Scientist: The target is a DinB-like domain-containing protein from Bacillales: MKLVAFFPYRNDVRKILIPYLNQLTEEQWYATHPAHPNSIAWIVEHIARSEDEWINVISFKGTCQLSKTMDHPQQILQAYIDIRNQTDLKLNSMIYDEYAPAIQLPRFSDGWEPPSAPTLRWIFHHVFDHESYHVGQIGVIARLNGFPGPLF

The starting binder is a nanobody, numbered sequentially along its chain: QVQLQESGGGLVQAGDSLRLSCAASGRTFSIYAMGWFRQAPGKEREFVAASGKNTEYADSVKGRFTISRNNAKNTVYLQMNSLKPEDTAVYYCVARVYGGLDVVEVESLYDYWGQGTQVTVSS

Predicted complex (target, then binder):
Amino acid sequence: MKLVAFFPYRNDVRKILIPYLNQLTEEQWYATHPAHPNSIAWIVEHIARSEDEWINVISFKGTCQLSKTMDHPQQILQAYIDIRNQTDLKLNSMIYDEYAPAIQLPRFSDGWEPPSAPTLRWIFHHVFDHESYHVGQIGVIARLNGFPGPLF
Amino acid sequence: QVQLQESGGGLVQAGDSLRLSCAASGRTFSIYAMGWFRQAPGKEREFVAASGKNTEYADSVKGRFTISRNNAKNTVYLQMNSLKPEDTAVYYCVARVYGGLDVVEVESLYDYWGQGTQVTVSS
Repeated sequence: MKLVAFFPYRNDVRKILIPYLNQLTEEQWYATHPAHPNSIAWIVEHIARSEDEWINVISFKGTCQLSKTMDHPQQILQAYIDIRNQTDLKLNSMIYDEYAPAIQLPRFSDGWEPPSAPTLRWIFHHVFDHESYHVGQIGVIARLNGFPGPLF
Repeated sequence: QVQLQESGGGLVQAGDSLRLSCAASGRTFSIYAMGWFRQAPGKEREFVAASGKNTEYADSVKGRFTISRNNAKNTVYLQMNSLKPEDTAVYYCVARVYGGLDVVEVESLYDYWGQGTQVTVSS
């Protein structure tokens, strides 16, 4: 069984989110609110970079694939799209191994530890859950700043 | 876009103290974290300490070394107390301009590296 078979709906959230982001003005991308100080731009970049680091650095012991700087919403959105295209290629090339050992993780600064054994399957699961968590925050930020959030 | 310059290395006796400094210049407002790695002769580079959202130390230096940062000067310091011969290494200042994960020990996550400063601890 291919590893990808465990995540058939991983891209449903972004099928809604990408068109929504394409319609935002630059002002909306960078809007902040005291109750939630991170902008949509920050969150989308964070989703993309966290995916890059979990998969390319932690799991596959390589280097980050995304550019060090992203100065415009179009660059941030493209990075969000590009990193998932790479993730999908990796998922489609891999066979699920029920007996695969946990990936050795670096120490997290806040002492965070995964709630389950960090197998490669768990790491992909966590990447997709983390994305969905932050997409929920995008909806909150939009409403706090007086414009509609994405419709799910 | 960021340049790092270490200073303060040298030759000291076991039990002595030494303070390393690293000044950042260039696009310094984008720096997320600064820290130190070291490489002893014939060994792989290893994490020493970092200051970003949180401050972290390698287990081998915890309690003996203190990292501090002066954001106004874009400078990070490493106060090294109770030095041992096994602390002998080239010490590299490092800077990370963006943090996805809150991880400090992985050298490939650091975007900029200084040229290094030698610390030699004799017995």

Where do they meet?

Colleague: The structures and all effects on binding are computed by a model, not measured. The nanobody's CDR3 lies against target helix residues including E53, W54 and I58. Both CDR2 and CDR3 meet the target loop from P106 to D110.

Scientist: What does the first trial, R96L with G99Y in CDR3, do?

Colleague: The pair is computed to be unfavorable. R96 forms a salt bridge with target E53, while G99 only grazes target H46 and E53. The variant has no reliable placement, so lost charge and added bulk both remain possible causes.

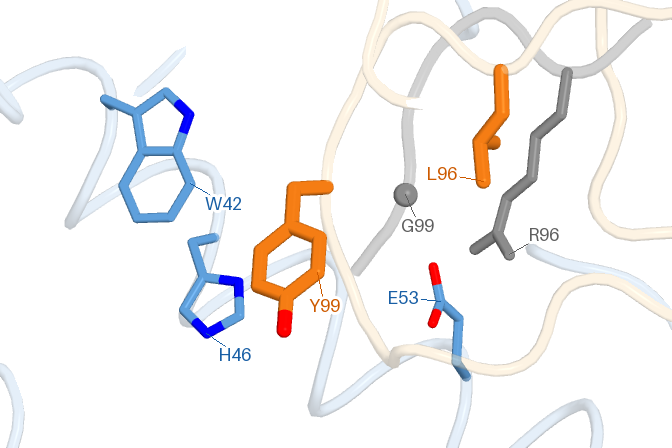
R96L and G99Y near target W42, H46 and E53, with old side chains gray, new ones orange and target residues blue. Each close-up shows one of several predicted models, with close polar atoms joined by dashes; only those that persist from model to model count as bonds in the text.

Scientist: And N54S, in CDR2?

Colleague: Predicted binding is essentially unchanged. Asparagine rests against target S109 and the shorter serine hardly reaches it, which suggests that contact contributes little.

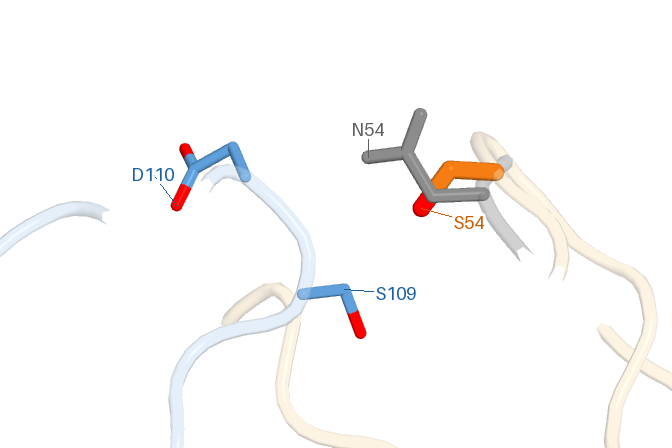
N54S beside target S109 and D110.

Scientist: What about L101Y in CDR3?

Colleague: That variant is predicted to bind far more weakly. L101 nestles among target S50, E53, W54, I58 and F108, with its backbone hydrogen-bonded to E53. Tyrosine yields no dependable structure; its ring may be too large for this mostly nonpolar pocket.

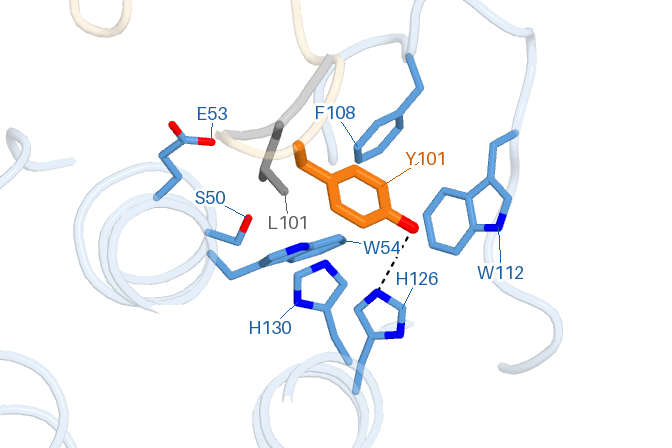
L101Y among target S50, E53, W54 and F108.

Scientist: Suppose CDR3 takes E105T and L109T.

Colleague: Together they are computed to be unfavorable. E105 makes a salt bridge with target R107, and binder L109 covers target E53 and V57. Threonine has neither the charge of one nor the nonpolar reach of the other, but the new arrangement is uncertain and neither substitution is isolated.

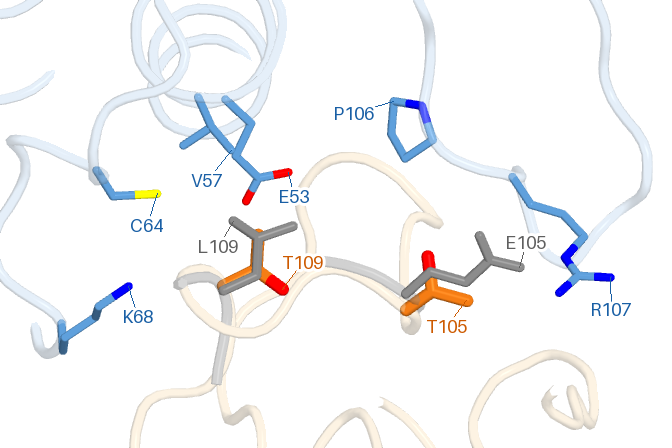
E105T and L109T with target E53, V57, P106 and R107.

Scientist: How does V103E fare, in the same loop?

Colleague: Much weaker binding is predicted. Valine lies against target P106 and F108. The model cannot place the variant with confidence, but a carboxylate would probably pay heavily for giving up water against those nonpolar rings.

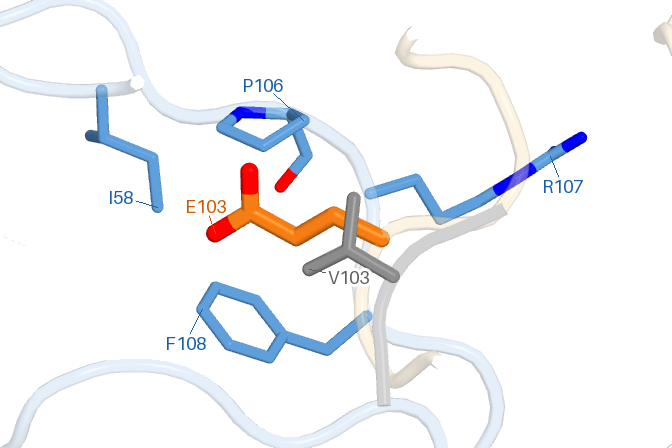
V103E laid onto the parent's pose, near target I58, P106, R107 and F108.

Scientist: What happens with N54K?

Colleague: It is predicted to bind more tightly, and becomes the parent. Lysine only brushes target S109, where asparagine sat more closely, and the binder's framework K62 is no longer near the like-charged target R107. Attraction to the acidic target D110 might help, but no salt bridge appears, so the contacts leave the gain largely unexplained.

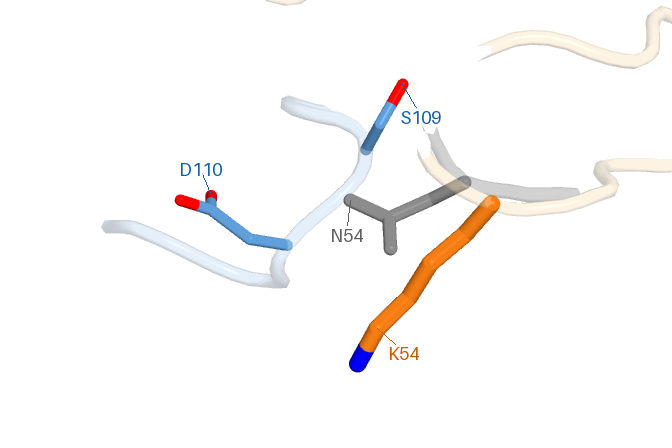
N54K beside target S109 and D110.

Scientist: And L101R on that parent?

Colleague: It is computed to be strongly unfavorable. Leucine occupies the pocket by target W54 and F108, and arginine gives no trustworthy complex. Despite the acidic target E53 nearby, a long, charged side chain seems to fit no better than tyrosine.

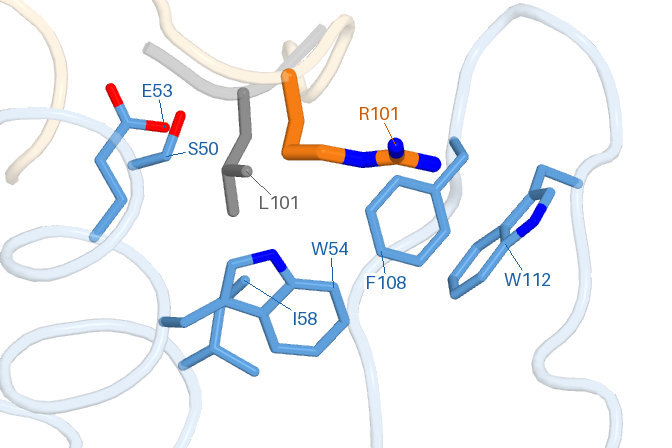
L101R among target S50, E53, W54, I58 and F108.

Scientist: What does a trial of D102N with V104S in CDR3 show?

Colleague: This design is predicted to bind far more weakly. D102 hydrogen-bonds through its backbone to target S109, which V104 touches lightly. Asparagine would remove a like charge beside target D110, yet no credible binding geometry emerges. The contacts don't explain so large a loss.

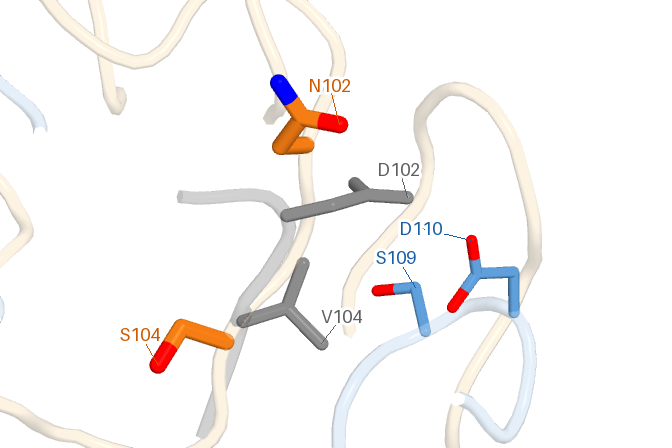
D102N and V104S laid onto the parent's pose, by target S109 and D110.

Scientist: How about E56L in CDR2 together with L101V?

Colleague: The combination is computed to be strongly favorable, and is the new parent. Binder position 56 trades contact with target S109 for contact with R107. V101 keeps leucine's pocket contacts and backbone bond, and also meets target I58, which leucine in the previous parent does not.

Elsewhere, the backbones of binder K53 and K54 gain hydrogen bonds to target S109, Y98 gains contact with target E45, and D102 loses a backbone bond to S109. Compact valine may let the loops settle better, but the leucine at 56 could equally be responsible.

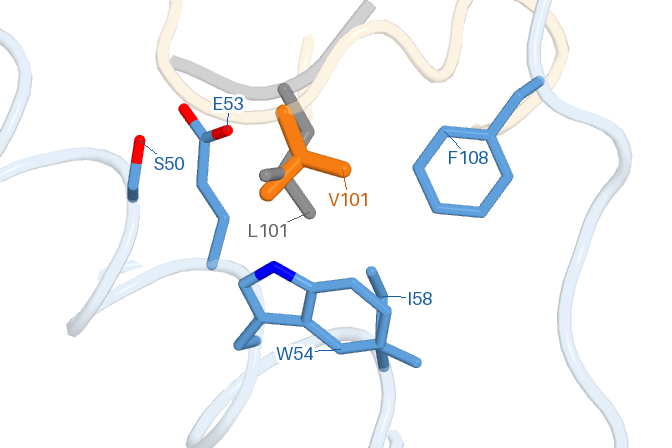
L101V among target S50, E53, W54, I58 and F108.

Scientist: Does T55I in CDR2 matter?

Colleague: It is computed to be about neutral, so the parent stays. Both side chains merely skim target S109, leaving little for extra nonpolar surface to cover.

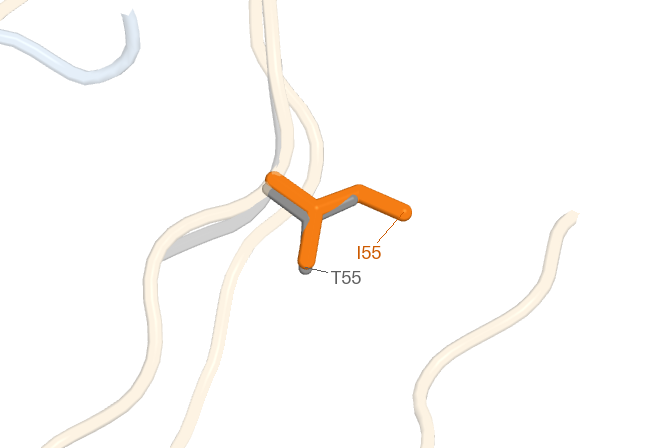
T55I, with no target residue close enough to be drawn.

Scientist: And L56T with V106R?

Colleague: The prediction is for far weaker binding. L56 leans on target R107, and V106 in CDR3 on target P106. The variant's position is unresolved. Threonine may cover too little, or arginine may put positive charge too near target R107.

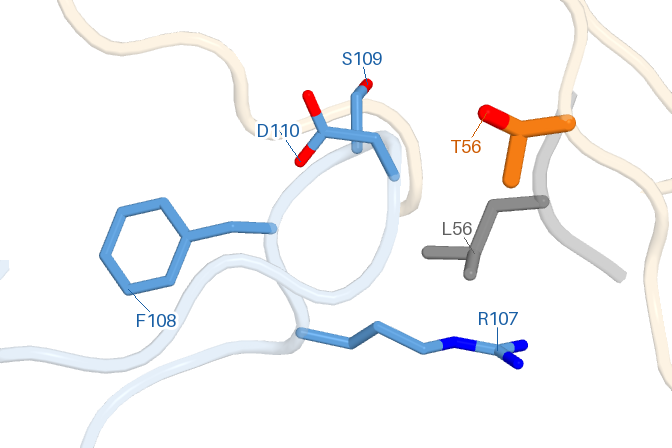
L56T near target R107, F108, S109 and D110.

Scientist: What does L56W do?

Colleague: It is predicted to bind more weakly. Tryptophan exchanges leucine's contact with target R107 for contact with S109 and a hydrogen bond to its backbone. Binder K53 and K54 lose their backbone bonds to S109, and K54 loses touch with target D110. The large ring appears to gain its bond at its neighbors' expense.

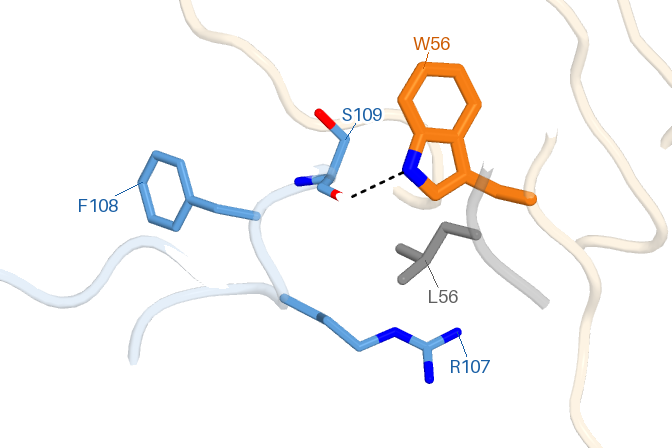
L56W beside target R107, F108 and S109.

Scientist: What comes of V101P with D102A?

Colleague: They are computed to be very unfavorable. Proline keeps most pocket contacts but loses target S50 and the backbone bond to target E53, plausibly because it has no amide hydrogen. Alanine retains backbone bonding to target S109 and sheds the like charge near D110, but loses aspartate's side-chain bonds. Binder K53 and K54 also let go of S109. The cost cannot be assigned to either substitution alone.

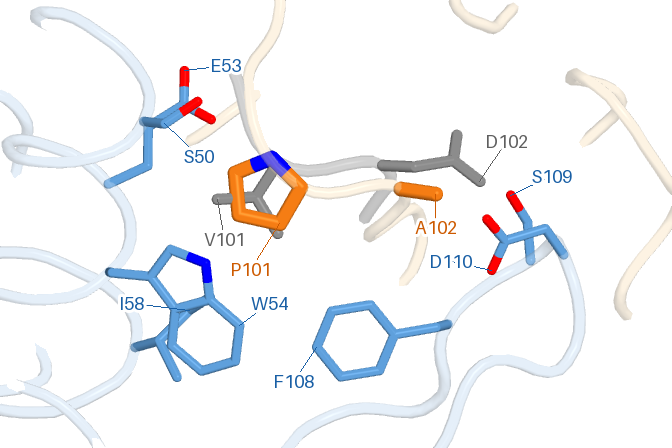
V101P and D102A with target E53, W54, F108, S109 and D110.

Scientist: And G52V in CDR2?

Colleague: Weaker binding is predicted. Glycine sits at the fringe of target S109, whereas valine makes no consistent target contact. Binder K53, K54 and D102 each lose hydrogen bonding to S109, so glycine may provide the room or backbone shape those bonds need.

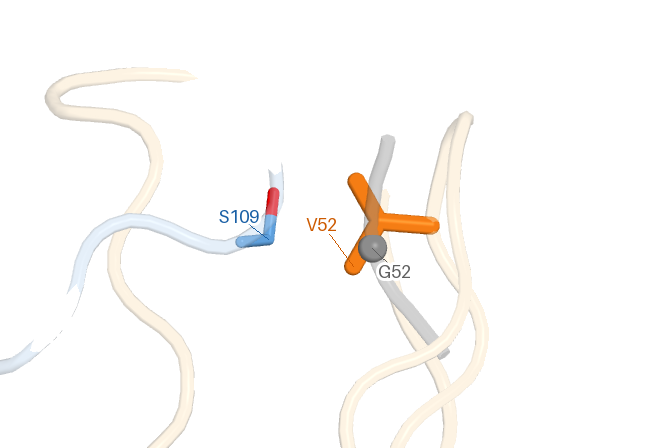
G52V near target S109.

Scientist: What about V103G?

Colleague: The variant is predicted to bind much more weakly. Valine's close fit against target P106 and F108 dwindles to glancing contact, and a new salt bridge from binder K53 to target D110 does not compensate. Taken with V103E, this suggests the patch needs nonpolar cover.

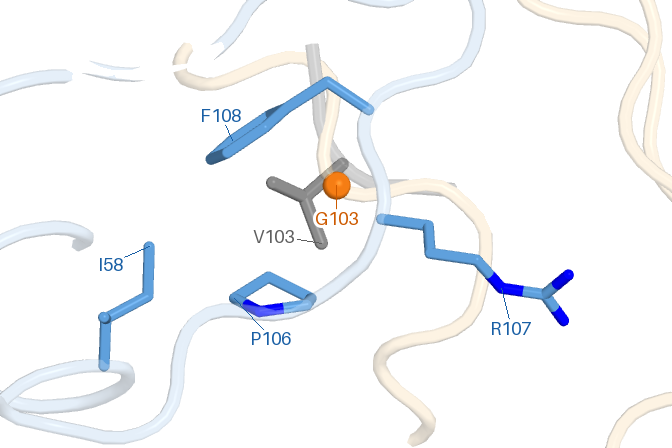
V103G near target I58, P106, R107 and F108.

Scientist: How does G99Q turn out?

Colleague: It is computed to be favorable, and is carried forward as the parent. Both residues make a backbone hydrogen bond to target H46, so the contacts don't account for the gain. Replacing glycine might steady CDR3, though that is only an inference.

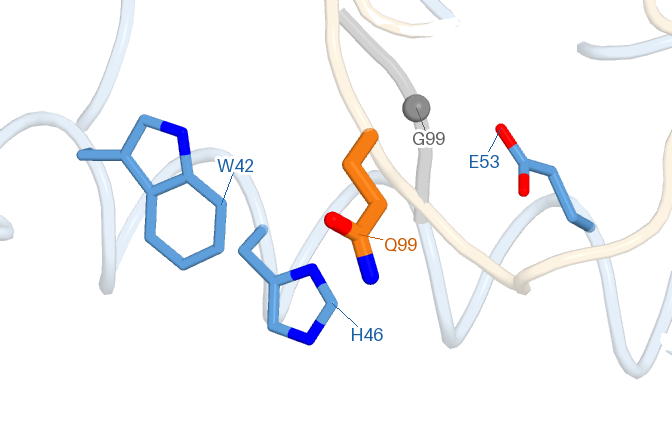
G99Q near target W42, H46 and E53.

Scientist: And Y98K next door?

Colleague: Predicted binding stays about the same, and the parent is kept. Tyrosine lies across target E45 and R49, while lysine retains only E45, without a salt bridge. The ring seems dispensable here.

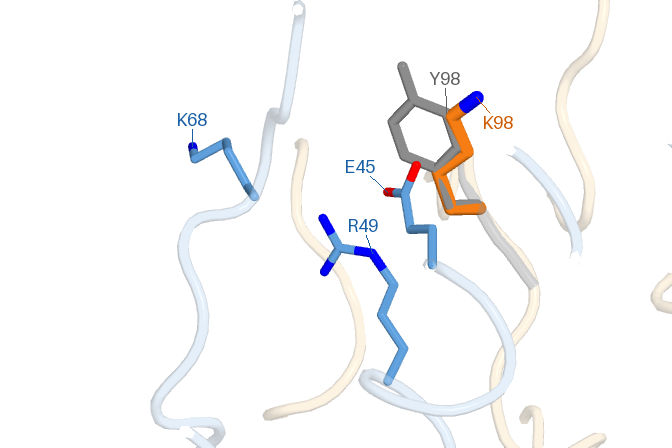
Y98K with target E45, R49 and K68.

Scientist: Which design is best overall?

Colleague: The one carrying N54K, E56L, G99Q and L101V, which has a confidently modelled interface and is predicted to bind far more tightly than the start: QVQLQESGGGLVQAGDSLRLSCAASGRTFSIYAMGWFRQAPGKEREFVAASGKKTLYADSVKGRFTISRNNAKNTVYLQMNSLKPEDTAVYYCVARVYQGVDVVEVESLYDYWGQGTQVTVSS

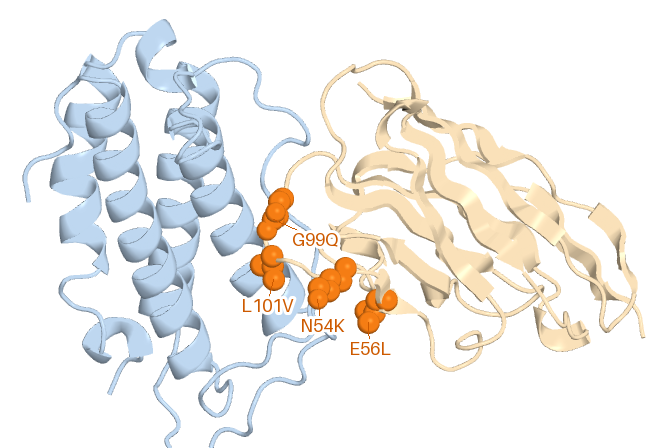
The final complex, with the target pale blue, the binder pale orange and side chains that differ from the start as orange spheres.

Scientist: So what does this target want from a binder?

Colleague: The predictions favor compact nonpolar side chains in CDR3: valine or leucine at binder 101, in the pocket by target W54, I58 and F108, with a backbone free to bond to E53, and valine at 103 over target P106 and F108. They disfavor tyrosine or arginine at 101, and glutamate or glycine at 103.

Along target R107 to D110, they favor glycine at binder 52, lysine at 54 and leucine over tryptophan at 56, in an arrangement that preserves hydrogen bonds to target S109. Glutamine is preferred to glycine at binder 99, while 55 and 98 tolerate the substitutions tried.

The salt bridges from binder R96 to target E53 and binder E105 to target R107 look worth keeping, as do binder D102, V104, V106 and L109, although the evidence for each comes only from paired substitutions.